# A minibinder for a Chthonomonadales ribonuclease HI family protein

The starting design is a 64-residue minibinder that meets its target, a ribonuclease HI family protein from Chthonomonadales, mainly through two helices. Every structure and every effect on binding described here comes from computation, not experiment.

Target sequence: MSLSQTGGSEKKVGESTSKFWKAWVDGAARGNPGPAGIGVHIEDADGKVLKEVGEPLGRTTNNVAEYSAMVRALEEALALGCAHLLVYTDSELMAHQINGKYAVKAVHLKPMFARVQQLLAHFDSVKVQHVRRELNKKADALSNVGADAVQ

Starting binder: MKYYFNYELFQLFKSYYKEQLRRARRKGISGEEVRKEVEEFFKEFLKYEPEYQREGREFLEELR

Structure prediction before any mutation:
Amino acid sequence: MSLSQTGGSEKKVGESTSKFWKAWVDGAARGNPGPAGIGVHIEDADGKVLKEVGEPLGRTTNNVAEYSAMVRALEEALALGCAHLLVYTDSELMAHQINGKYAVKAVHLKPMFARVQQLLAHFDSVKVQHVRRELNKKADALSNVGADAVQ
Amino acid sequence: MKYYFNYELFQLFKSYYKEQLRRARRKGISGEEVRKEVEEFFKEFLKYEPEYQREGREFLEELR
């Protein structure tokens, strides 16, 4: 594949966010490890809710739950036909790892990190952004519903 | 309700470790380090997700 045509410069110049769908993701675990769940909330560019997920994961760690929510959100957005996505997470660690600021050293996160990178490559434009918990309430509530469903 | 497991997560882990073994083979080196990592991961994982014990054991044997 030639670098001259598939370079990301033209897609990087897509600064308008009016076409961007939005996703909020969160993972919750009751202990490390403990009963865990994921929360995903997806809106189209006009703010219409397209998908909500609040599901149990079984027993795992908080970081696995966070990555699981991210993988699920990216998969759901692509299945719905999303080309431009802005993803919010209250996991500063995961956001920085995905954005290349921190290395992923934990063995159990490497498969999920690799999957996230594969999924991100399918979007025309995608951004992953850390937000404070107060701005991630819907996904947080969904993840807790999921975690509470684990017996 | 009993334990829940994300089937996609389980398949993701298997796919990742198969790829790591393929990389080792392409380099002409032993896959033993990858297999040890897989064994440790799945032993810990299967303690909390017993419904996947048979499939997990089959995967571990496939890698030997």

On the binder's first helix, Leu9, Leu12, Phe13 and Tyr16 cover a helical stretch of the target comprising Lys110, Pro111, Met112, Ala114 and Arg115. On its second helix, Glu37, Phe41 and Tyr48 rest against target Val107, His108 and Pro33, respectively.

All mutations are in the binder. Each mutant is built from and compared with the reference, the best design so far.

## The helices and their flanking loops

Do Lys2 to Glu, Glu8 to Asp, Phe13 to Met and Phe41 to Val together help or harm binding? Neither, really, according to the prediction, and the reference stays. The rings of Phe13 and Phe41 lie against target Pro111 and His108, while Lys2 only grazes Gln151 and Glu8 has no lasting partner. The mutant cannot be placed reliably, so contacts do not explain the tie.

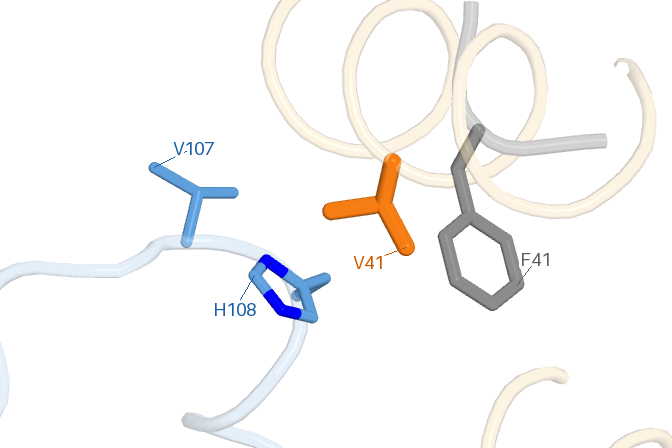
Phe41 to Val near target Val107 and His108, with the old side chain gray, the new one orange and target residues blue. Only one of the repeated predictions is pictured each time, with dashes for its possible hydrogen bonds; the text counts only contacts that most of the models share.

Would Lys2 to Arg, Tyr3 to Phe, Phe5 to Ile and Glu49 to Ser be a step backward? No, the prediction is more like standing still, and none is kept. Positions 2, 3 and 49 give up faint contacts with target Gln151 and Arg59. Ile5 settles against target Leu57, which Phe5 only brushes, but this hydrophobic pairing brings no net gain.

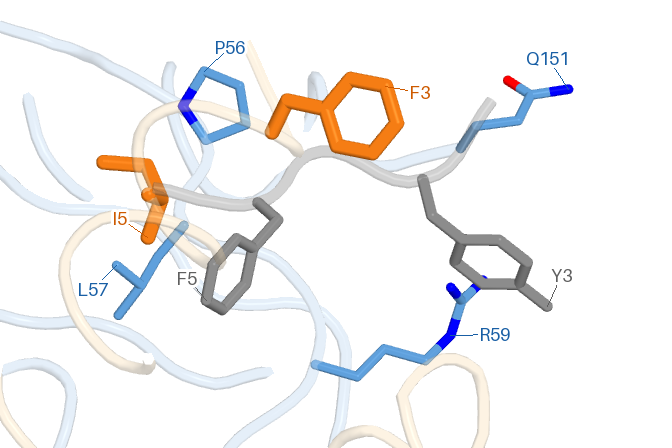
Phe5 to Ile and Tyr3 to Phe, with target Pro56, Leu57, Arg59 and Gln151.

Is the Glu49 to Asp mutant a stronger binder than the reference? No, it is predicted to be equivalent and is not adopted. The shorter acid loses a glancing contact with target Arg59, while binder Phe13 gains one with Met112. The loop's touch on Arg59 probably contributes little.

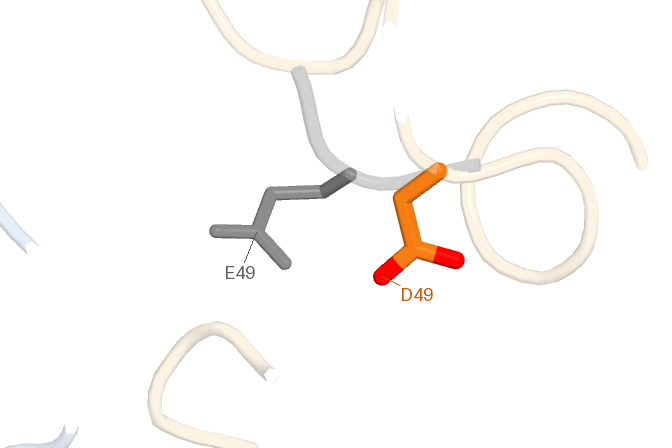
Glu49 to Asp, with the old binder laid onto the new pose and no target residue close enough to draw.

Do Tyr3 to Thr, Asn6 to Ser, Leu12 to Thr and Phe13 to Val help or harm? Neither: predicted binding is about level, and the reference stands. The pose shifts, with Thr12 meeting target Pro111 and Arg115 where Leu12 meets Met112 and Arg115. Val13 retains Pro111, Thr3 skims Leu57 instead of Arg59, and Ser6 loses a light touch on Leu57. Binder Glu37 also leaves Val107. Repositioning may accommodate the smaller side chains.

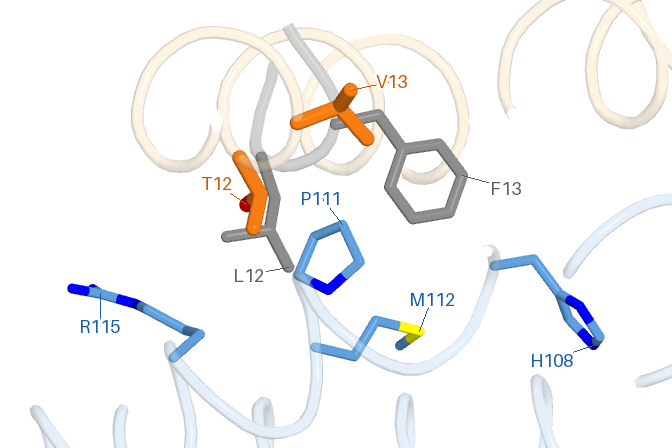
Leu12 to Thr and Phe13 to Val, with target His108, Pro111, Met112 and Arg115.

## Along the first helix

Would Leu12 to Val be a step backward? Yes, predicted binding worsens, so leucine stays. Leu12 reaches target Met112 and Arg115, whereas the mutant has no dependable placement. Valine is shorter and less favorable in helices, which may matter. However, similarly shaped threonine is tolerated alongside other mutations, so the cost seems to depend on context.

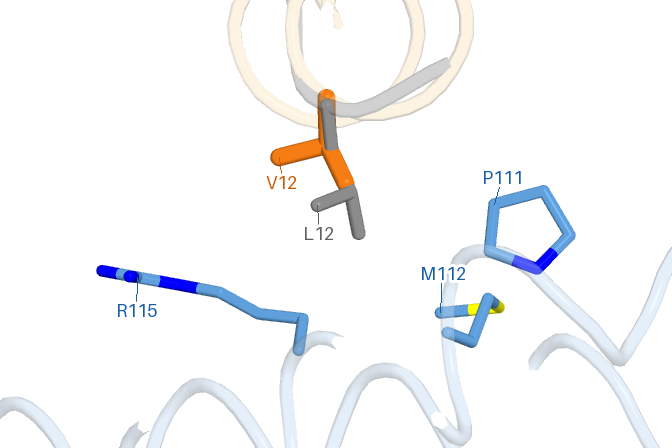
Leu12 to Val, with target Pro111, Met112 and Arg115.

Does Tyr16 to Thr make a stronger binder? No, a weaker one by prediction, and it is dropped. Tyr16 spreads across target Lys110, Pro111 and Ala114, and with threonine the binder's position becomes uncertain. A broad ring suits proline and the hydrocarbon part of lysine, and threonine probably cannot cover that surface.

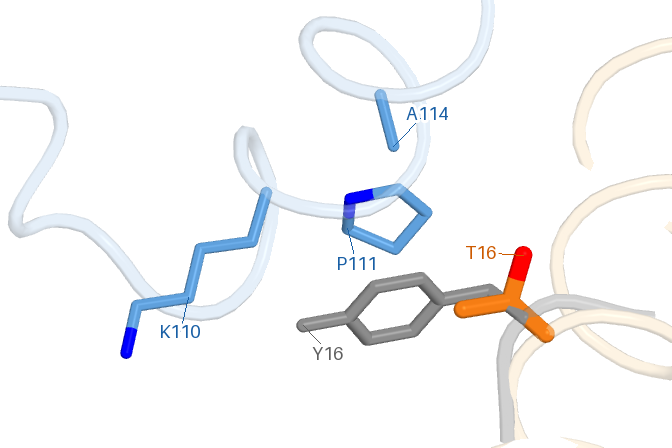
Tyr16 to Thr, with the mutant laid onto the earlier pose beside target Lys110, Pro111 and Ala114.

Does Glu8 to Leu help or harm? It helps predicted binding, and this mutant becomes the reference. Neither side chain holds a steady target contact, so the effect may be indirect, perhaps through removing a charge or stabilizing the helix. The pose shifts: binder Phe5 now lies against target Leu57 and Val64, Leu12 also reaches Pro111, Glu40 meets Val107, and Glu37 forms a salt bridge with Lys110.

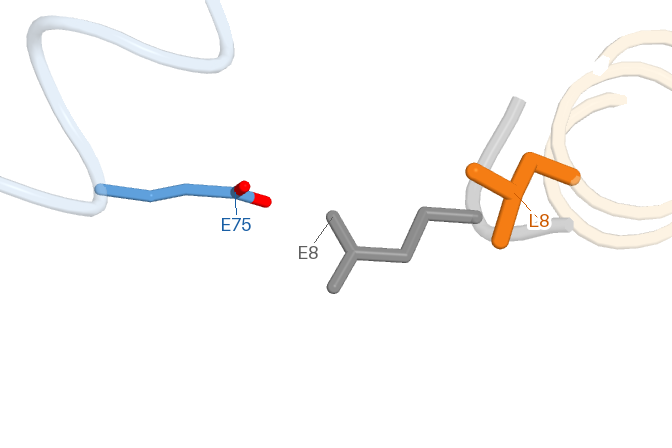
Glu8 to Leu, with target Glu75.

## Across the two-helix face and its edges

Would Tyr48 to Asn be a step backward? Yes, binding is predicted to worsen, and tyrosine is retained. Its ring rests against target Pro33, while the small, polar asparagine finds no lasting partner. The binder moves, gaining contacts from Tyr3 to target Thr61 and Tyr4 to Arg59, but losing those from Phe5 to Leu57 and Glu40 to Val107. Tyr48 may therefore help hold the pose.

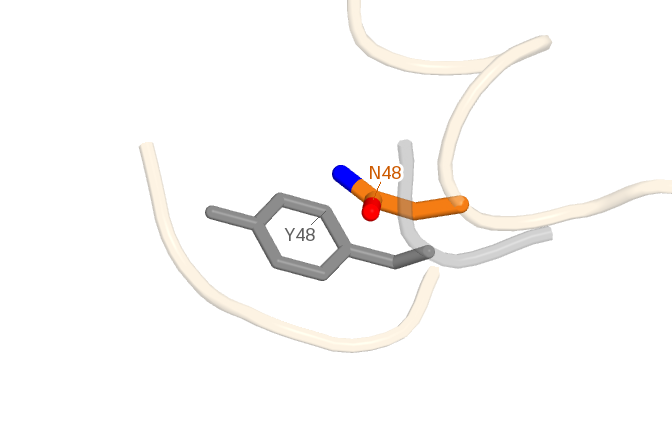
Tyr48 to Asn, with the old binder laid onto the new pose and no target residue near enough to show.

Is a mutant with Lys2 to Asn, Leu12 to Ile, Tyr16 to Leu and Tyr48 to Trp stronger than the reference? No, it is predicted to be far weaker and is discarded. No reliable pose emerges. Lys2 has no steady contact to lose, but the other mutations reshape side chains at target Pro111 and Pro33. Staying hydrophobic is apparently not enough, although no single mutation can be blamed.

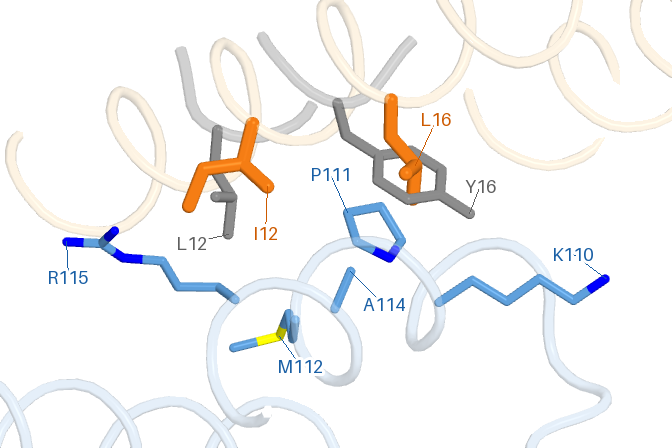
Tyr16 to Leu and Leu12 to Ile, with target Lys110, Pro111, Met112, Ala114 and Arg115.

Do Phe5 to Ser, Tyr16 to Asn, Glu37 to Val and Glu40 to Asp help or harm? They harm predicted binding greatly, and none is kept. The mutant's placement is unresolved. Small polar groups replace the rings at target Leu57 and Pro111, valine cannot form a salt bridge with Lys110, and aspartate has less reach toward Val107. Any of these could contribute.

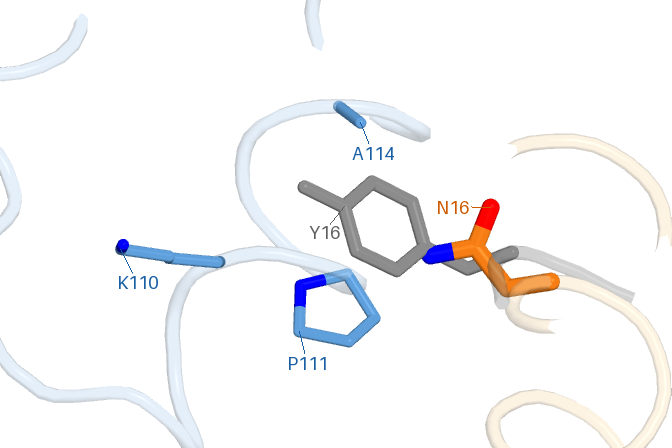
Tyr16 to Asn, with the mutant laid onto the earlier pose beside target Lys110, Pro111 and Ala114.

Would Leu12 to Val be a step backward with Leu8 in place? Yes, predicted binding again worsens, and leucine stays. Here Leu12 touches target Pro111, Met112 and Arg115, and the valine mutant again lacks a trustworthy pose. The preference holds in both backgrounds.

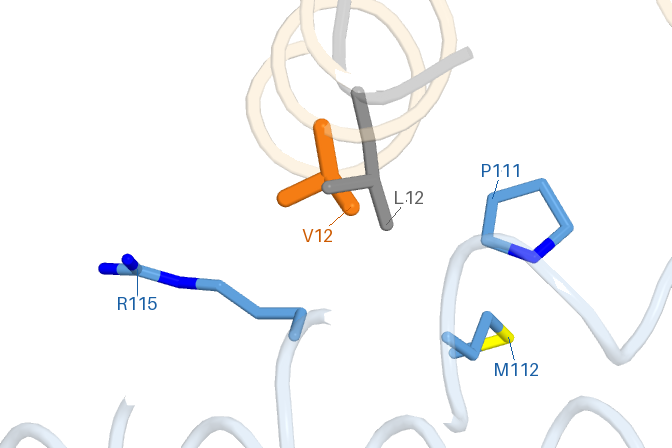
Leu12 to Val in the Leu8 background, with target Pro111, Met112 and Arg115.

Do Phe5 to Ala, Leu12 to Pro, Glu37 to Tyr and Glu40 to Tyr give a stronger binder? No, the prediction is far weaker, and the reference is unchanged. The mutant cannot be positioned with confidence. Proline within the first helix is a plausible cause, since it disrupts backbone hydrogen bonding. But the ring at target Leu57 and Val64 and the acids at Lys110 and Val107 disappear too.

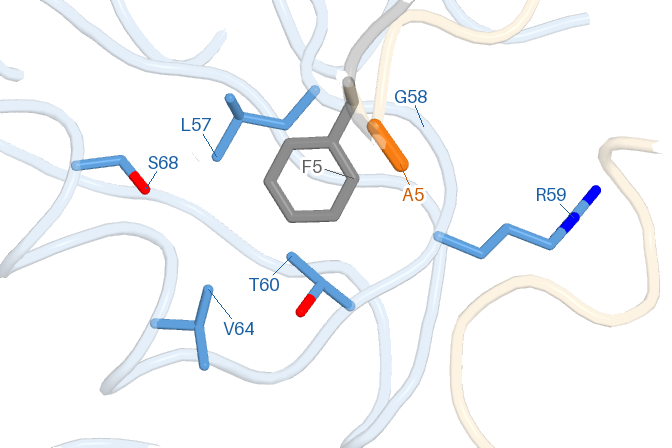
Phe5 to Ala, with target Leu57, Gly58, Arg59, Thr60, Val64 and Ser68.

Do Phe5 to Tyr, Glu37 to Tyr, Glu40 to Ile and Phe41 to Arg help or harm? They do substantial harm in the prediction and are set aside. With no convincing pose, the cause is open. The mutations add a hydroxyl near hydrophobic target Leu57 and Val64, remove the acids facing Lys110 and Val107, and put a positive charge where a ring meets His108.

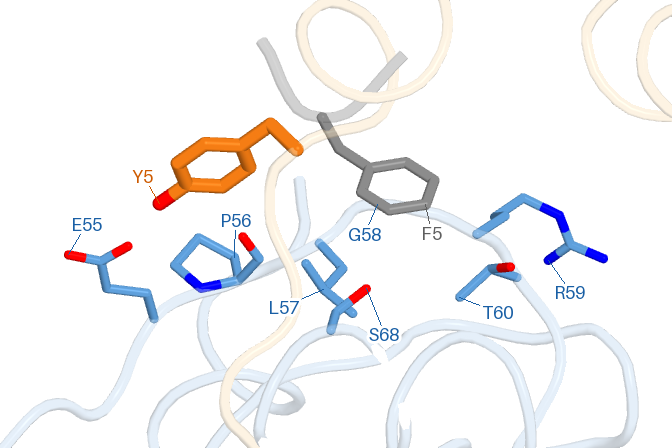
Phe5 to Tyr, with the mutant laid onto the earlier pose beside target Glu55 through Thr60 and Ser68.

Would Phe5 to Trp, Leu12 to Asp, Tyr16 to Phe and Phe41 to Met be a step backward? Yes, a large predicted one, so the reference remains. The binder finds no clear placement. Aspartate is a suspect, because burying a charge against target Pro111 and Met112 would be costly. The changes facing Leu57, Lys110 and His108 are chemically milder, but cannot be judged separately.

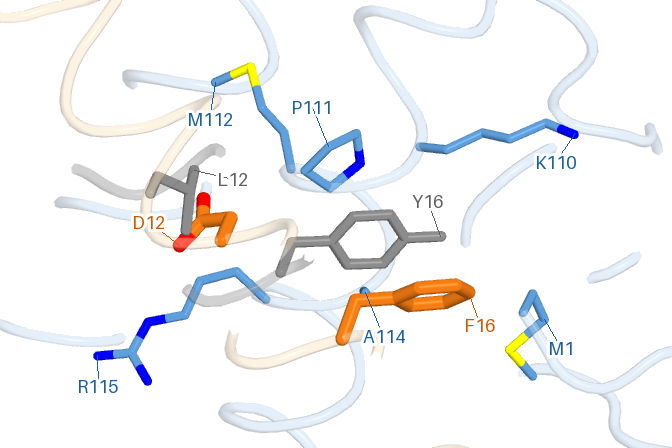
Leu12 to Asp and Tyr16 to Phe, with target Met1, Lys110, Pro111, Met112, Ala114 and Arg115.

Is a mutant with Phe13 to Ser, Tyr16 to Met, Tyr48 to Trp and Glu49 to Asp stronger? No, it is computed to be far weaker and is not retained. Its pose is uncertain. Both Phe13 and Tyr16 lose their rings at target Pro111, and a bulkier ring replaces the one at Pro33. Asp49, earlier neutral on its own, is a less likely cause.

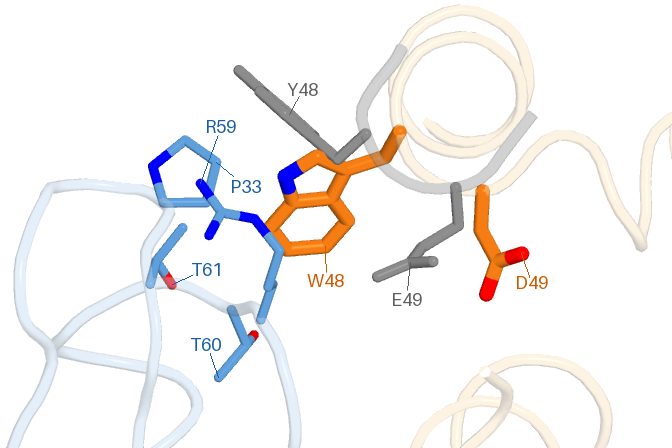
Tyr48 to Trp and Glu49 to Asp, with target Pro33, Arg59, Thr60 and Thr61.

Do Tyr4 to Pro, Phe5 to Ala, Phe41 to Val and Glu49 to Gln help or harm? They help predicted binding greatly, and all are carried forward. Gln49 hydrogen-bonds to the backbone of target Leu57 and Arg59 and lies against Gly58, where glutamate only skims Arg59. Unlike the acid, its amide can donate hydrogen bonds. Ala5 meets target Ile38 instead of Leu57 and Val64, and Val41 touches Val107 as well as His108. Position 4 still has no steady contact.

Binder Asn6, Leu12 and Tyr48 gain target Leu57, Val71 and Arg59, respectively, while the Glu37 salt bridge and the Glu40 contact with Val107 vanish. Smaller side chains may allow a closer fit, but Ala5 and Val41 also occur in mutants that do not improve, so credit belongs to the combination.

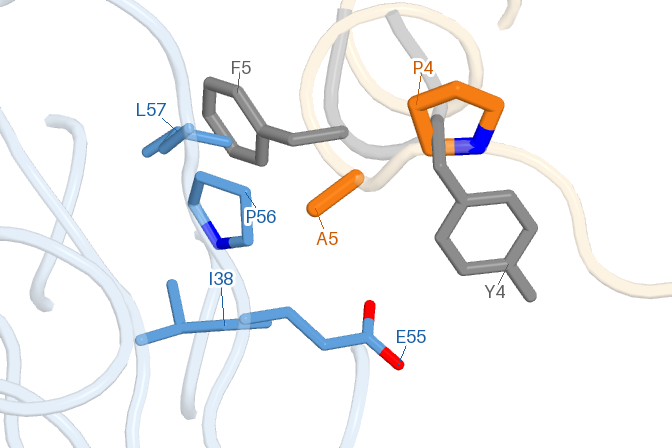
Phe5 to Ala and Tyr4 to Pro, with the old binder laid onto the new pose beside target Ile38, Glu55, Pro56 and Leu57.

## The interface as a whole

The best design carries Pro4, Ala5, Leu8, Val41 and Gln49. It is predicted to bind far better than the starting design, with a confidently modelled interface.

Final binder: MKYPANYLLFQLFKSYYKEQLRRARRKGISGEEVRKEVEEVFKEFLKYQPEYQREGREFLEELR

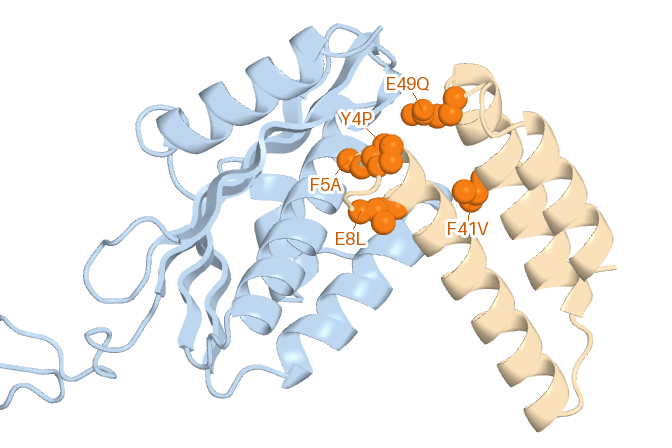
The final complex, with the target pale blue, the binder pale orange and side chains that differ from the start as orange spheres.

The predictions favor hydrophobic and aromatic cover around target Pro111 and Met112, supplied by binder Leu9, Leu12, Phe13, Tyr16 and Tyr17. Single mutations support leucine at 12, tyrosine at 16 and, facing target Pro33, tyrosine at 48. They also favor leucine over glutamate at 8, despite its lack of steady contact.

In combination, the predictions favor small nonpolar side chains at 5 and 41, facing target Ile38 and the Val107 and His108 pair, with an amide at 49 to bind the backbone around Gly58. The salt bridge to Lys110 appears dispensable. Binder Lys2 remains near the like charges of target Lys51 and Arg72, a possible liability.

The clearest things to avoid are valine at 12, threonine at 16 and asparagine at 48. Proline or an acid at 12 also looks unfavorable, though that evidence comes only from combined mutations.